An exposed strand and turn pose an awkward chemical problem: their charged side chains, amides and backbone groups are already well served by water, and a binder must repay each one it covers. This site on bacterial guanylate kinase mixes such groups with aromatic rings, and the binder is an antibody Fv. The structures and binding outcomes here are computed predictions, not measurements, and only experiments could confirm them.

Target sequence: MTIVLVGASGSGKSTIEDYFVSNLGYAKIVSYTTRQPRAGEINGKDYWFVSNQEFGELISKGELAEYEEYSQGRFYGTSKSEYTSGNKIVVLTPNGFRQLKRNLKLSQDILTVYVDASLGNRMVRYIKRCGVDKFTYDDKNEICSRVERDFGMFLGIKDEVDFVVDSNESVLNAVNSIIGEVRKREIIKEDLSWS

Starting Fv: VH: EVQLQQSGVELVRAGSSVKMSCKASGYDFSDSNMNWVKQRPGQGLEWIGYNSIEFGTIAYNEKFKGKTTLTVDKSSSTAYMQLRSLTSEDSAVYFCARFVNDQDEIEGTYWGQGTTLTVSS VL: DIQMTQIPSSLSASLGDRVSISCRASQDIEDELNWYQQKPDGTIKLLIYFADKLASGVPSRFSGSGSGTDYSLTISNLEQEDIATYFCQQDEIFPLTFGGGTKLEIK

Predicted structure:
């Protein structure tokens, strides 16, 4: 089962992803990027490091499920083939998720999840990550900017995903809810194959 | 030698549109990009957007998305920026620039001389 | 959007001085930081790219340093031609954003 996580800043989506990779035997989907490797990064593990020309060929051949240009000539994207096998997990932006929906036939092998957390809890998590005693005016401006940018991007998202999980109480409760949903869908899939 | 030659001073009425040009020479225009930057008098620099000529795509700063249209003419190696529904807040110097996003390989960023736009009521 | 905070907004120094200009990003920009010089006539050129790499034709008295969210431009042995406004700019994520600028004057 491939798990696709979508959530606003401070929702806990990265912590959920890390938990699945570190504790549940999931593999993170390896993105393509056109940036150069940094010290210690391994091709095929951290990213598939490719040229702008190679990335352009992936686009023209329709091989990418989603992609974005983050800065000039610096692209990131995931291959359609990464969504077809194994226990995989990925975090996508709302734009990346909507591209995925347009470009792939979502199956019972792909679970799309919105990680829901209140604005208040997301801001508290951000403040704690910065350090309460080290929280600056610049940190406040950054989170306010992210909240404003994200507002329209997530409208309607609950109707677009397969599953909504609440991360307000704890990230581990969210992980357990996702595990439960994965198990339900694997049972349904087995029943259909039996019939 | 790389050169970006921008069109001259523009004096226009509020509510109208203007189209500025940036003619490139000394490099392969079709395999490159063109950025546009606004500078109001006595103020900082503000990125408007970029045309990825190589990929045939455009990225806009959301602030300018309804205000501007970026186009290119590959045969004349010329980039264009159109501003619409002009107000006094659009009075500024506008630069074109070829930015190179090269962490280790190419260090050349080149700026045009700027086009001064004055919007009158 | 990544906010770029540049300090000081203005600076007065003597010929031969060493000066530093600070630039802080609102999040980690992974050394995707450029420094530009705008001369009084309005012309702009690149000084430093990728935080610490000197652009071609730029005097070695200019240097860049920093990482993460905190970066600086240092000008050693100030010369008259260094009268300009200096801007930092992040290239980590769209929209590209600039610091507010530092106007350098020689007293």
């Amino acid at each position: 089962m491939t798990i696709v996580l979508v959530g606003a800043s401070g929702s806990g989506k990265s912590t959920i992803e890390d938990y699945f990779v570190s504790n549940l035997g999931y593999a993170k989907i390896v993105s393509y990027t056109t940036r150069q490797p940094r010290a210690g990064e391994i091709n095929g593990k951290d990213y598939w490091f490719v040229s702008n020309q190679e990335f352009g060929e992936l686009i023209s051949k329709g091989e990418l499920a989603e992609y974005e240009e983050y800065s000039q000539g610096r692209f990131y994207g995931t291959s359609k083939s990464e969504y077809t096998s194994g226990n995989k997990i990925v975090v996508l932006t709302p734009n990346g998720f909507r591209q995925l929906k347009r470009n792939l036939k979502l199956s019972q092998d792909i679970l799309t999840v919105y990680v829901d957390a209140s604005l208040g809890n997301r801001m508290v998590r951000y403040i704690k990550r910065c350090g309460v005693d080290k929280f600056t005016y610049d940190d406040k401006n950054e989170i306010c900017s992210r909240v404003e940018r994200d507002f329209g991007m997530f409208l309607g998202i609950k109707d677009e995903v397969d599953f909504v999980v609440d991360s307000n109480e704890s990230v581990l409760n969210a992980v357990n809810s996702i595990i439960g949903e994965v198990r339900k869908r694997e049972i349904i899939k087995e029943d259909l194959s039996w019939s | 030698e790389v050169q970006l030659q921008q069109s001259g001073v523009e004096l226009v009425r509020a509510g109208s549109s203007v189209k500025m040009s940036c003619k490139a020479s000394g490099y392969d225009f079709s395999d490159s990009n063109m950025n546009w930057v606004k500078q109001r008098p006595g103020q900082g620099l503000e990125w408007i957007g970029y045309n990825s000529i190589e990929f045939g795509t455009i990225a806009y700063n959301e602030k300018f998305k309804g205000k501007t249209t970026l186009t290119v003419d590959k045969s004349s190696s010329t980039a264009y920026m159109q501003l619409r529904s002009l107000t006094s807040e659009d009075s500024a110097v506008y630069f074109c620039a070829r930015f190179v996003n090269d962490q280790d390989e190419i260090e050349g960023t080149y700026w045009g001389q700027g086009t001064t736009l004055t919007v009158s009521s | 959007d990544i906010q770029m905070t540049q300090i000081p907004s203005s600076l007065s120094a003597s010929l031969g001085d060493r000066v530093s200009i600070s630039c802080r990003a609102s999040q980690d920009i992974e050394d995707e930081l450029n420094w530009y010089q705008q001369k009084p006539d309005g012309t702009i050129k690149l000084l430093i790219y990728f935080a610490d790499k000197l652009a071609s034709g730029v005097p070695s008295r200019f240097s860049g340093s920093g990482s993460g969210t905190d970066y600086s431009l240092t000008i050693s042995n100030l010369e008259q031609e260094d009268i300009a406004t200096y801007f930092c700019q992040q290239d980590e994520i769209f929209p590209l954003t600039f610091g507010g600028g530092t106007k350098l004057e020689i007293k």

HC and LC mark the binder's heavy and light chains, each numbered sequentially rather than by an antibody convention. The site centres on target Glu69 to Phe75. Initially, LC Phe94 lies along target Glu69 to Gln72 and pairs its backbone with that of target Tyr70. HC Tyr50 hydrogen-bonds to target Glu69, and HC Asn35 to target Gln72.

## Mutant 1: HC S52N

HC Ser52, in CDR-H2, has no lasting contact with the target. The swap to asparagine is expected to help. The new amide hydrogen-bonds to target Glu69, probably because it reaches a carboxylate that serine is too short to hold. This mutant becomes the current lead.

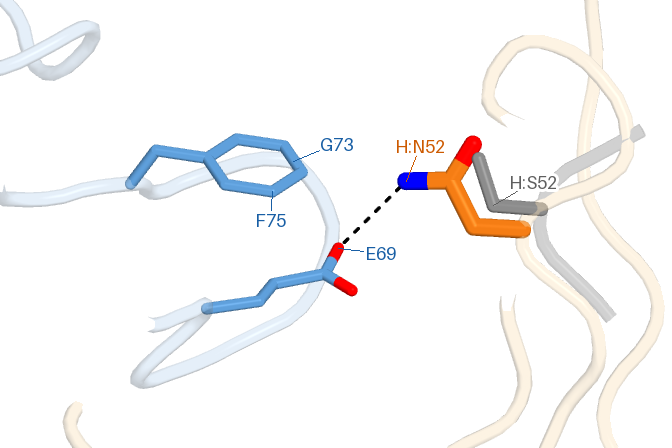
HC S52N beside target Glu69, Gly73 and Phe75, with the old side chain gray, the new one orange and target residues blue. Each close-up shows one of several predicted models, with close polar atoms joined by dashes; only those that persist from model to model count as bonds in the text.

## Mutant 2: HC D28T, N52S and T57S

HC Asp28 makes no steady contact, HC Asn52 bonds to target Glu69, and HC Thr57 grazes that same glutamate. By the model, this mutant is less likely to bind than the current lead. HC Thr28 stays unengaged, and both serines only brush Glu69. Undoing the previous gain is the simplest explanation, though the other swaps may contribute.

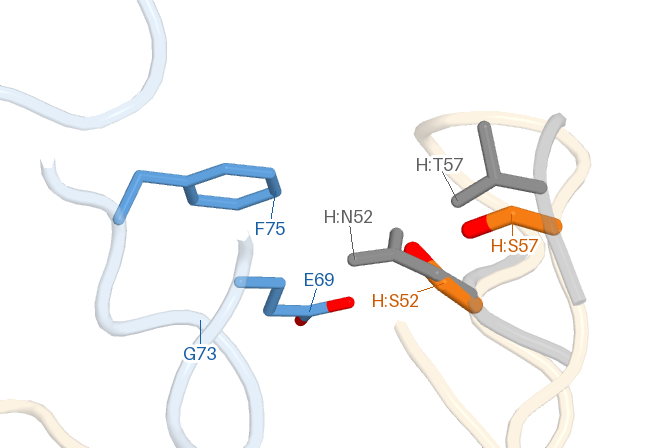
HC N52S and T57S near target Glu69, Gly73 and Phe75.

## Mutant 3: HC N33R and N52T

HC Asn33, in CDR-H1, lightly touches target Gln72, while HC Asn52 holds target Glu69. Replacing both is expected to hurt badly. The model cannot place this mutant reliably, so its contacts are unknown. Arginine may crowd the turn, and threonine may fall short of the glutamate.

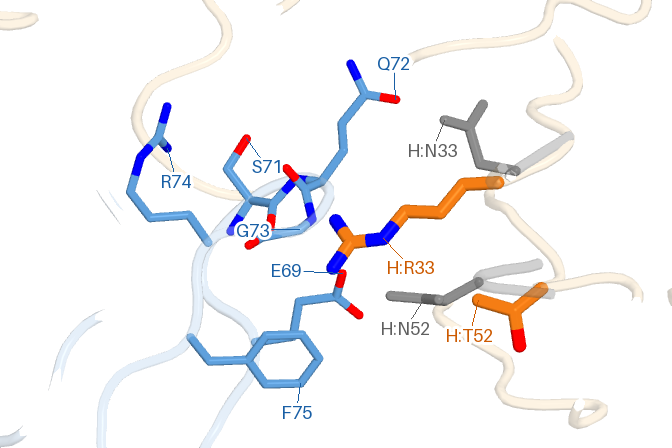
HC N33R and N52T laid onto the current lead's pose, with target Glu69 and Ser71 to Phe75.

## Mutant 4: HC N101E

In the current lead, HC Asn101 of CDR-H3 only skims target Gln72. Glutamate leaves predicted binding about the same, and the swap is not kept. It makes a glancing contact with target Asn52, suggesting a position exposed enough to tolerate a charge.

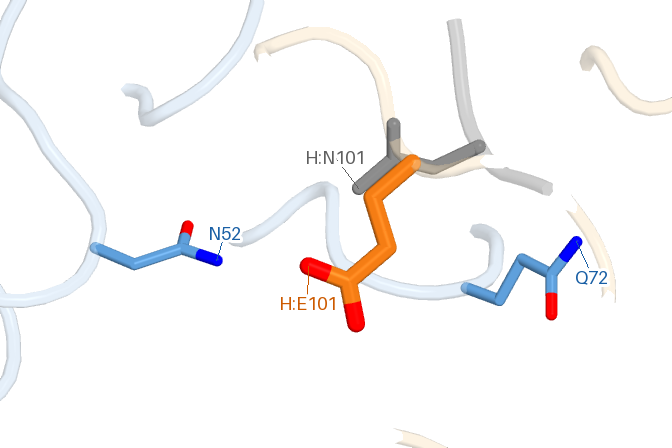
HC N101E with target Asn52 and Gln72.

## Mutant 5: HC N35S and N52L

Both original amides form hydrogen bonds, HC Asn35 to target Gln72 and HC Asn52 to target Glu69. The pair of swaps is expected to hurt. No dependable pose emerges, but leucine's side chain cannot hydrogen-bond and serine has less reach, so both polar links may be lost.

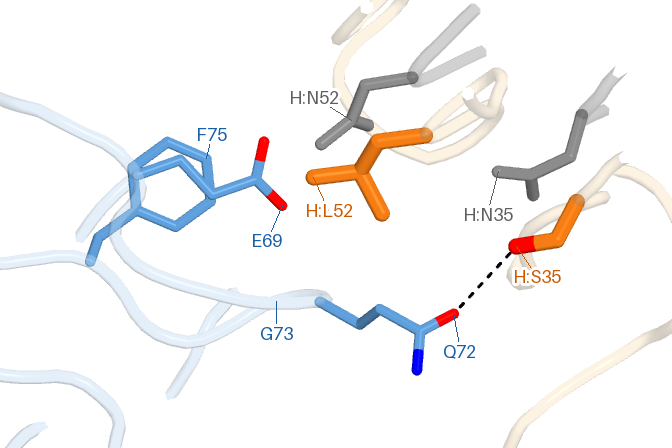
HC N35S and N52L near target Glu69, Gln72, Gly73 and Phe75.

## Mutant 6: HC F99Y, LC E92W and LC F94V

HC Phe99 rests against target Gln72. In CDR-L3, LC Glu92 forms a salt bridge with target Arg38 and a backbone hydrogen bond to target Arg74, while LC Phe94 covers the strand. The model finds this combination far less likely to bind and gives no trustworthy placement. Losing the broad ring at LC 94 is one plausible cause, and losing the acid at LC 92 is another.

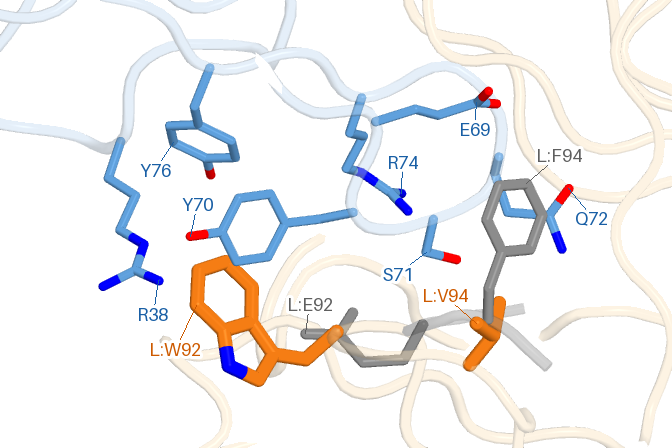
LC E92W and F94V with target residues including Arg38, Tyr70, Gln72 and Arg74.

## Mutant 7: HC F99H and LC F94L

The same two phenylalanines, both touching target Gln72, change while LC Glu92 stays. These swaps are expected to hurt severely, and the pose is again uncertain. A large loss therefore does not require removing the acid. The strand may need a flat ring at LC 94, but both mutants also put a more polar ring at HC 99, so the causes cannot be separated.

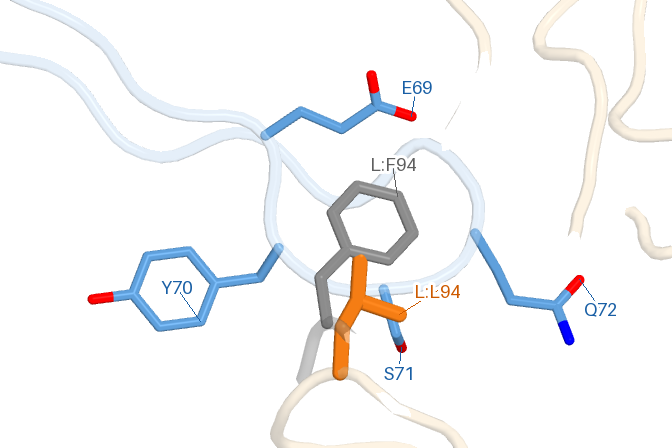
LC F94L against target Glu69, Tyr70, Ser71 and Gln72.

## Mutant 8: HC F55W and LC Q27N

HC Phe55 sits against target Asn52, Gly56 and Ile59 on a helix, and against target Phe75. LC Gln27 hydrogen-bonds to target Arg146. Binding becomes less likely, by the model. Tryptophan keeps most of the packing but loses target Asn52, and the shorter LC amide hardly reaches Arg146. HC Tyr50 also loses its bond to the backbone of target Gly73, hinting that the larger ring displaces CDR-H2.

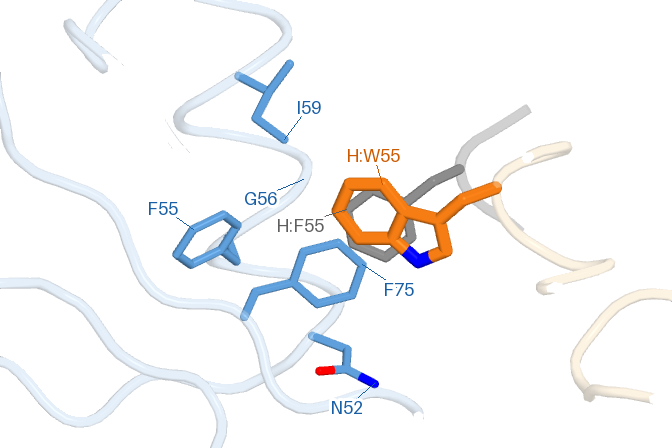
HC F55W with target Asn52, Phe55, Gly56, Ile59 and Phe75.

## Mutant 9: HC F99L and Q103N

Within CDR-H3, HC Phe99 leans on target Gln72, and HC Gln103 brushes target Thr34 and Gln36. Together the swaps are expected to help, and both enter the current lead.

Leucine retains little contact with Gln72, but HC Asn103 hydrogen-bonds to target Asn52 and the backbones of target Thr34 and Gly73. The shorter amide seems better positioned, although leucine may also give the loop room to settle. Evidently HC 99 need not be aromatic.

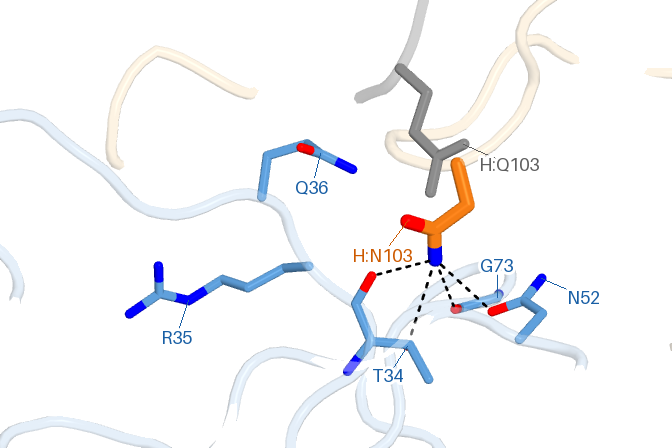
HC Q103N near target Thr34, Gln36, Asn52 and Gly73, with the earlier binder laid onto the mutant's pose.

## Mutant 10: HC F55V and I106E

HC Phe55 spans the target's helix and Phe75, whereas HC Ile106 has no stable target partner. The model rates this mutant more likely to bind, making it the current lead.

Valine keeps contact with target Asn52 and Phe75, and HC Thr57 now also meets Phe75. HC Glu106 remains unengaged, and some LC contacts disappear, including a salt bridge from LC Glu32 to target Arg74. A smaller residue may let CDR-H2 sit closer, but the contacts do not clearly explain the gain.

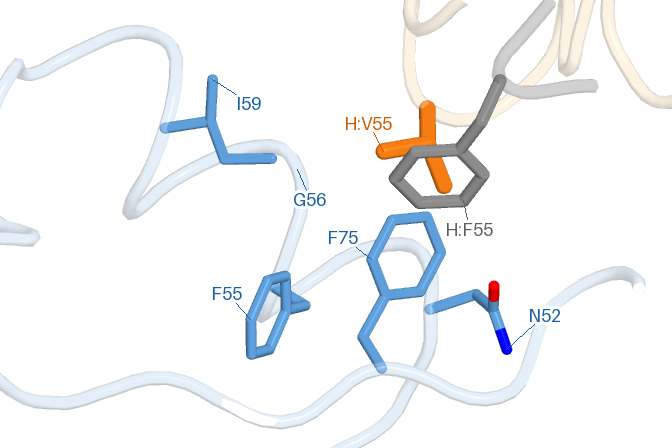
HC F55V with target Asn52, Phe55, Gly56, Ile59 and Phe75.

## Mutant 11: HC V100I and N101E

HC Val100 grazes target Gln72, and HC Asn101 now rests against it. The expected effect is neutral, so the current lead stands. HC Ile100 gains a backbone hydrogen bond to Gln72, and HC Glu101 preserves the packing. The added bond may merely replace one to water.

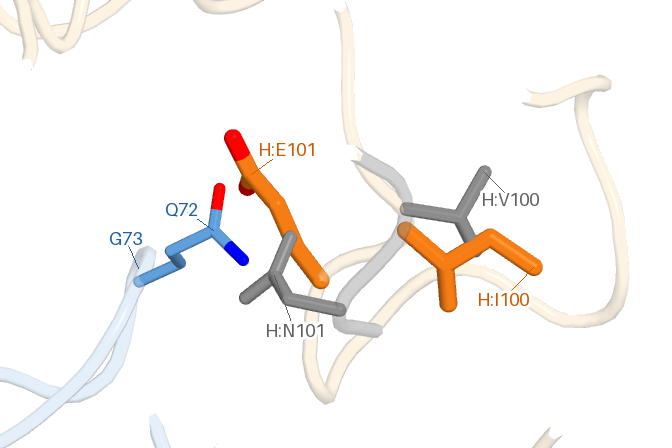
HC V100I and N101E beside target Gln72 and Gly73.

## Mutant 12: HC N35D, HC L99W and LC E92T

HC Asn35 hydrogen-bonds to target Gln72, which HC Leu99 only skims. LC Glu92 holds target Arg74 through both charge and backbone. This set is expected to hurt.

Tryptophan presses against Gln72, but the hydrogen bonds to it from HC 35 and LC Asp91 are gone. LC Thr92 keeps only the backbone bond to Arg74, and HC Asn52 releases target Glu69. Extra packing apparently fails to repay the lost polar contacts.

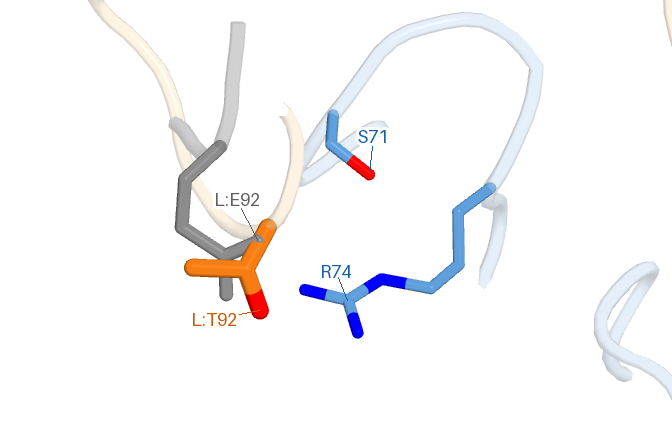
LC E92T with target Ser71 and Arg74.

## Mutant 13: HC D102E, HC D104N and LC E32L

None of these acids, in CDR-H3 and CDR-L1, steadily contacts the target in the current lead. With all three swapped, the binder is more likely to bind, by the model, and the swaps are carried forward.

HC Glu102 forms a salt bridge with target Arg74, LC Leu32 brushes that arginine, and HC Asn104 stays free. LC Asp91 also gains hydrogen bonds to target Ser71. Glutamate's extra reach is an attractive explanation, though it is not tested alone.

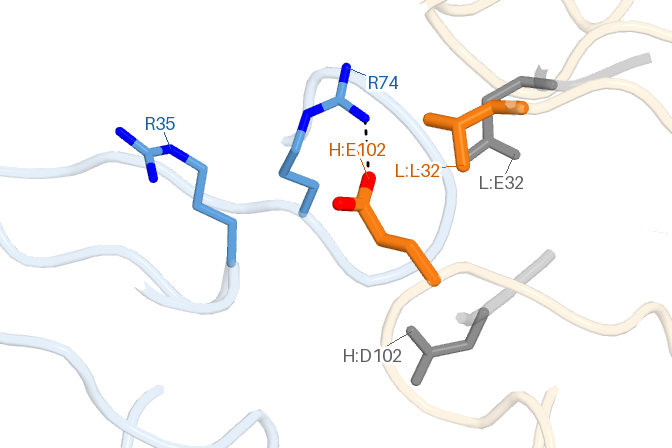
HC D102E and LC E32L near target Arg35 and Arg74.

## Mutant 14: HC T57H

HC Thr57 now hydrogen-bonds to target Glu69 and lies against target Phe75. Histidine makes little difference to predicted binding, so threonine stays. The ring preserves both interactions and adds contact with target Tyr67, suggesting that either residue can do the essential job.

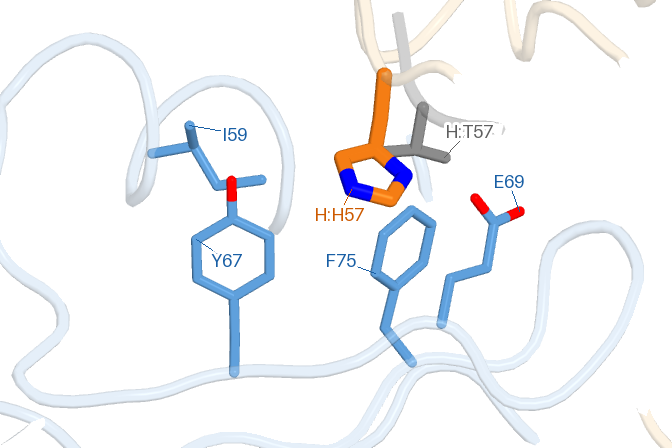
HC T57H with target Ile59, Tyr67, Glu69 and Phe75.

## Mutant 15: HC T57D

The same threonine, between target Glu69 and Phe75, becomes aspartate. This swap is expected to hurt greatly and is dropped. The hydrogen bond and packing give way to a carboxylate close to Glu69, so charge repulsion is the likely cause. Contacts also shift in CDR-H3, where a new salt bridge from HC Glu102 to target Arg38 does not compensate.

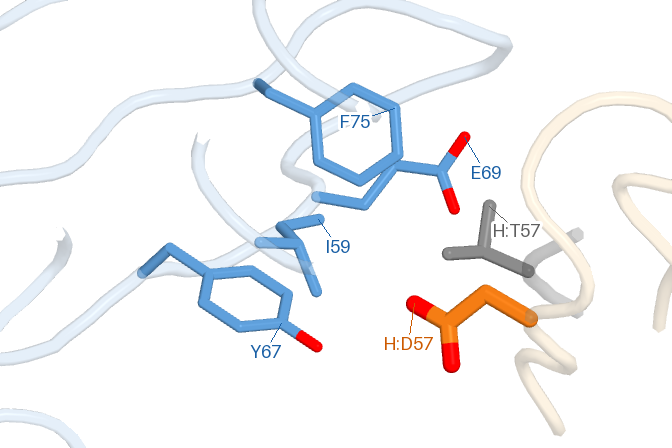
HC T57D with target Ile59, Tyr67, Glu69 and Phe75.

## What the target asks of a binder

The best design is mutant 13, carrying HC S52N, F55V, F99L, D102E, Q103N, D104N and I106E, plus LC E32L. By the model it is far more likely to bind than the starting Fv, and its interface is predicted with moderate confidence.

Final Fv: VH: EVQLQQSGVELVRAGSSVKMSCKASGYDFSDSNMNWVKQRPGQGLEWIGYNNIEVGTIAYNEKFKGKTTLTVDKSSSTAYMQLRSLTSEDSAVYFCARLVNENNEEEGTYWGQGTTLTVSS VL: DIQMTQIPSSLSASLGDRVSISCRASQDIEDLLNWYQQKPDGTIKLLIYFADKLASGVPSRFSGSGSGTDYSLTISNLEQEDIATYFCQQDEIFPLTFGGGTKLEIK

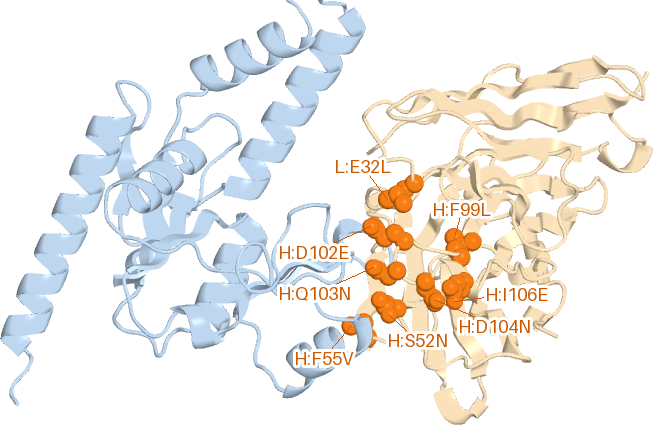
The final complex, with the target pale blue, the binder pale orange and side chains that differ from the start as orange spheres.

The predictions favor neutral hydrogen-bond donors around target Glu69: tyrosine at HC 50, asparagine at HC 52, and threonine or histidine at HC 57. They favor keeping HC Asn35 and LC Asp91 as polar partners for target Gln72, and LC Phe94 along the strand. Glutamates at HC 102 and LC 92 suit target Arg74, a short amide at HC 103 meets the backbone of target Gly73, and modest aliphatic side chains suffice at HC 55 and 99. Most of these preferences rest on grouped swaps or modelled contacts, with the firmest evidence at HC 52 and 57.

The clearest thing to avoid is an acid at HC 57, beside target Glu69. The predictions also disfavor combinations that remove the LC Phe94 ring, give up the HC Asn52 amide, or add bulk at the expense of polar contacts.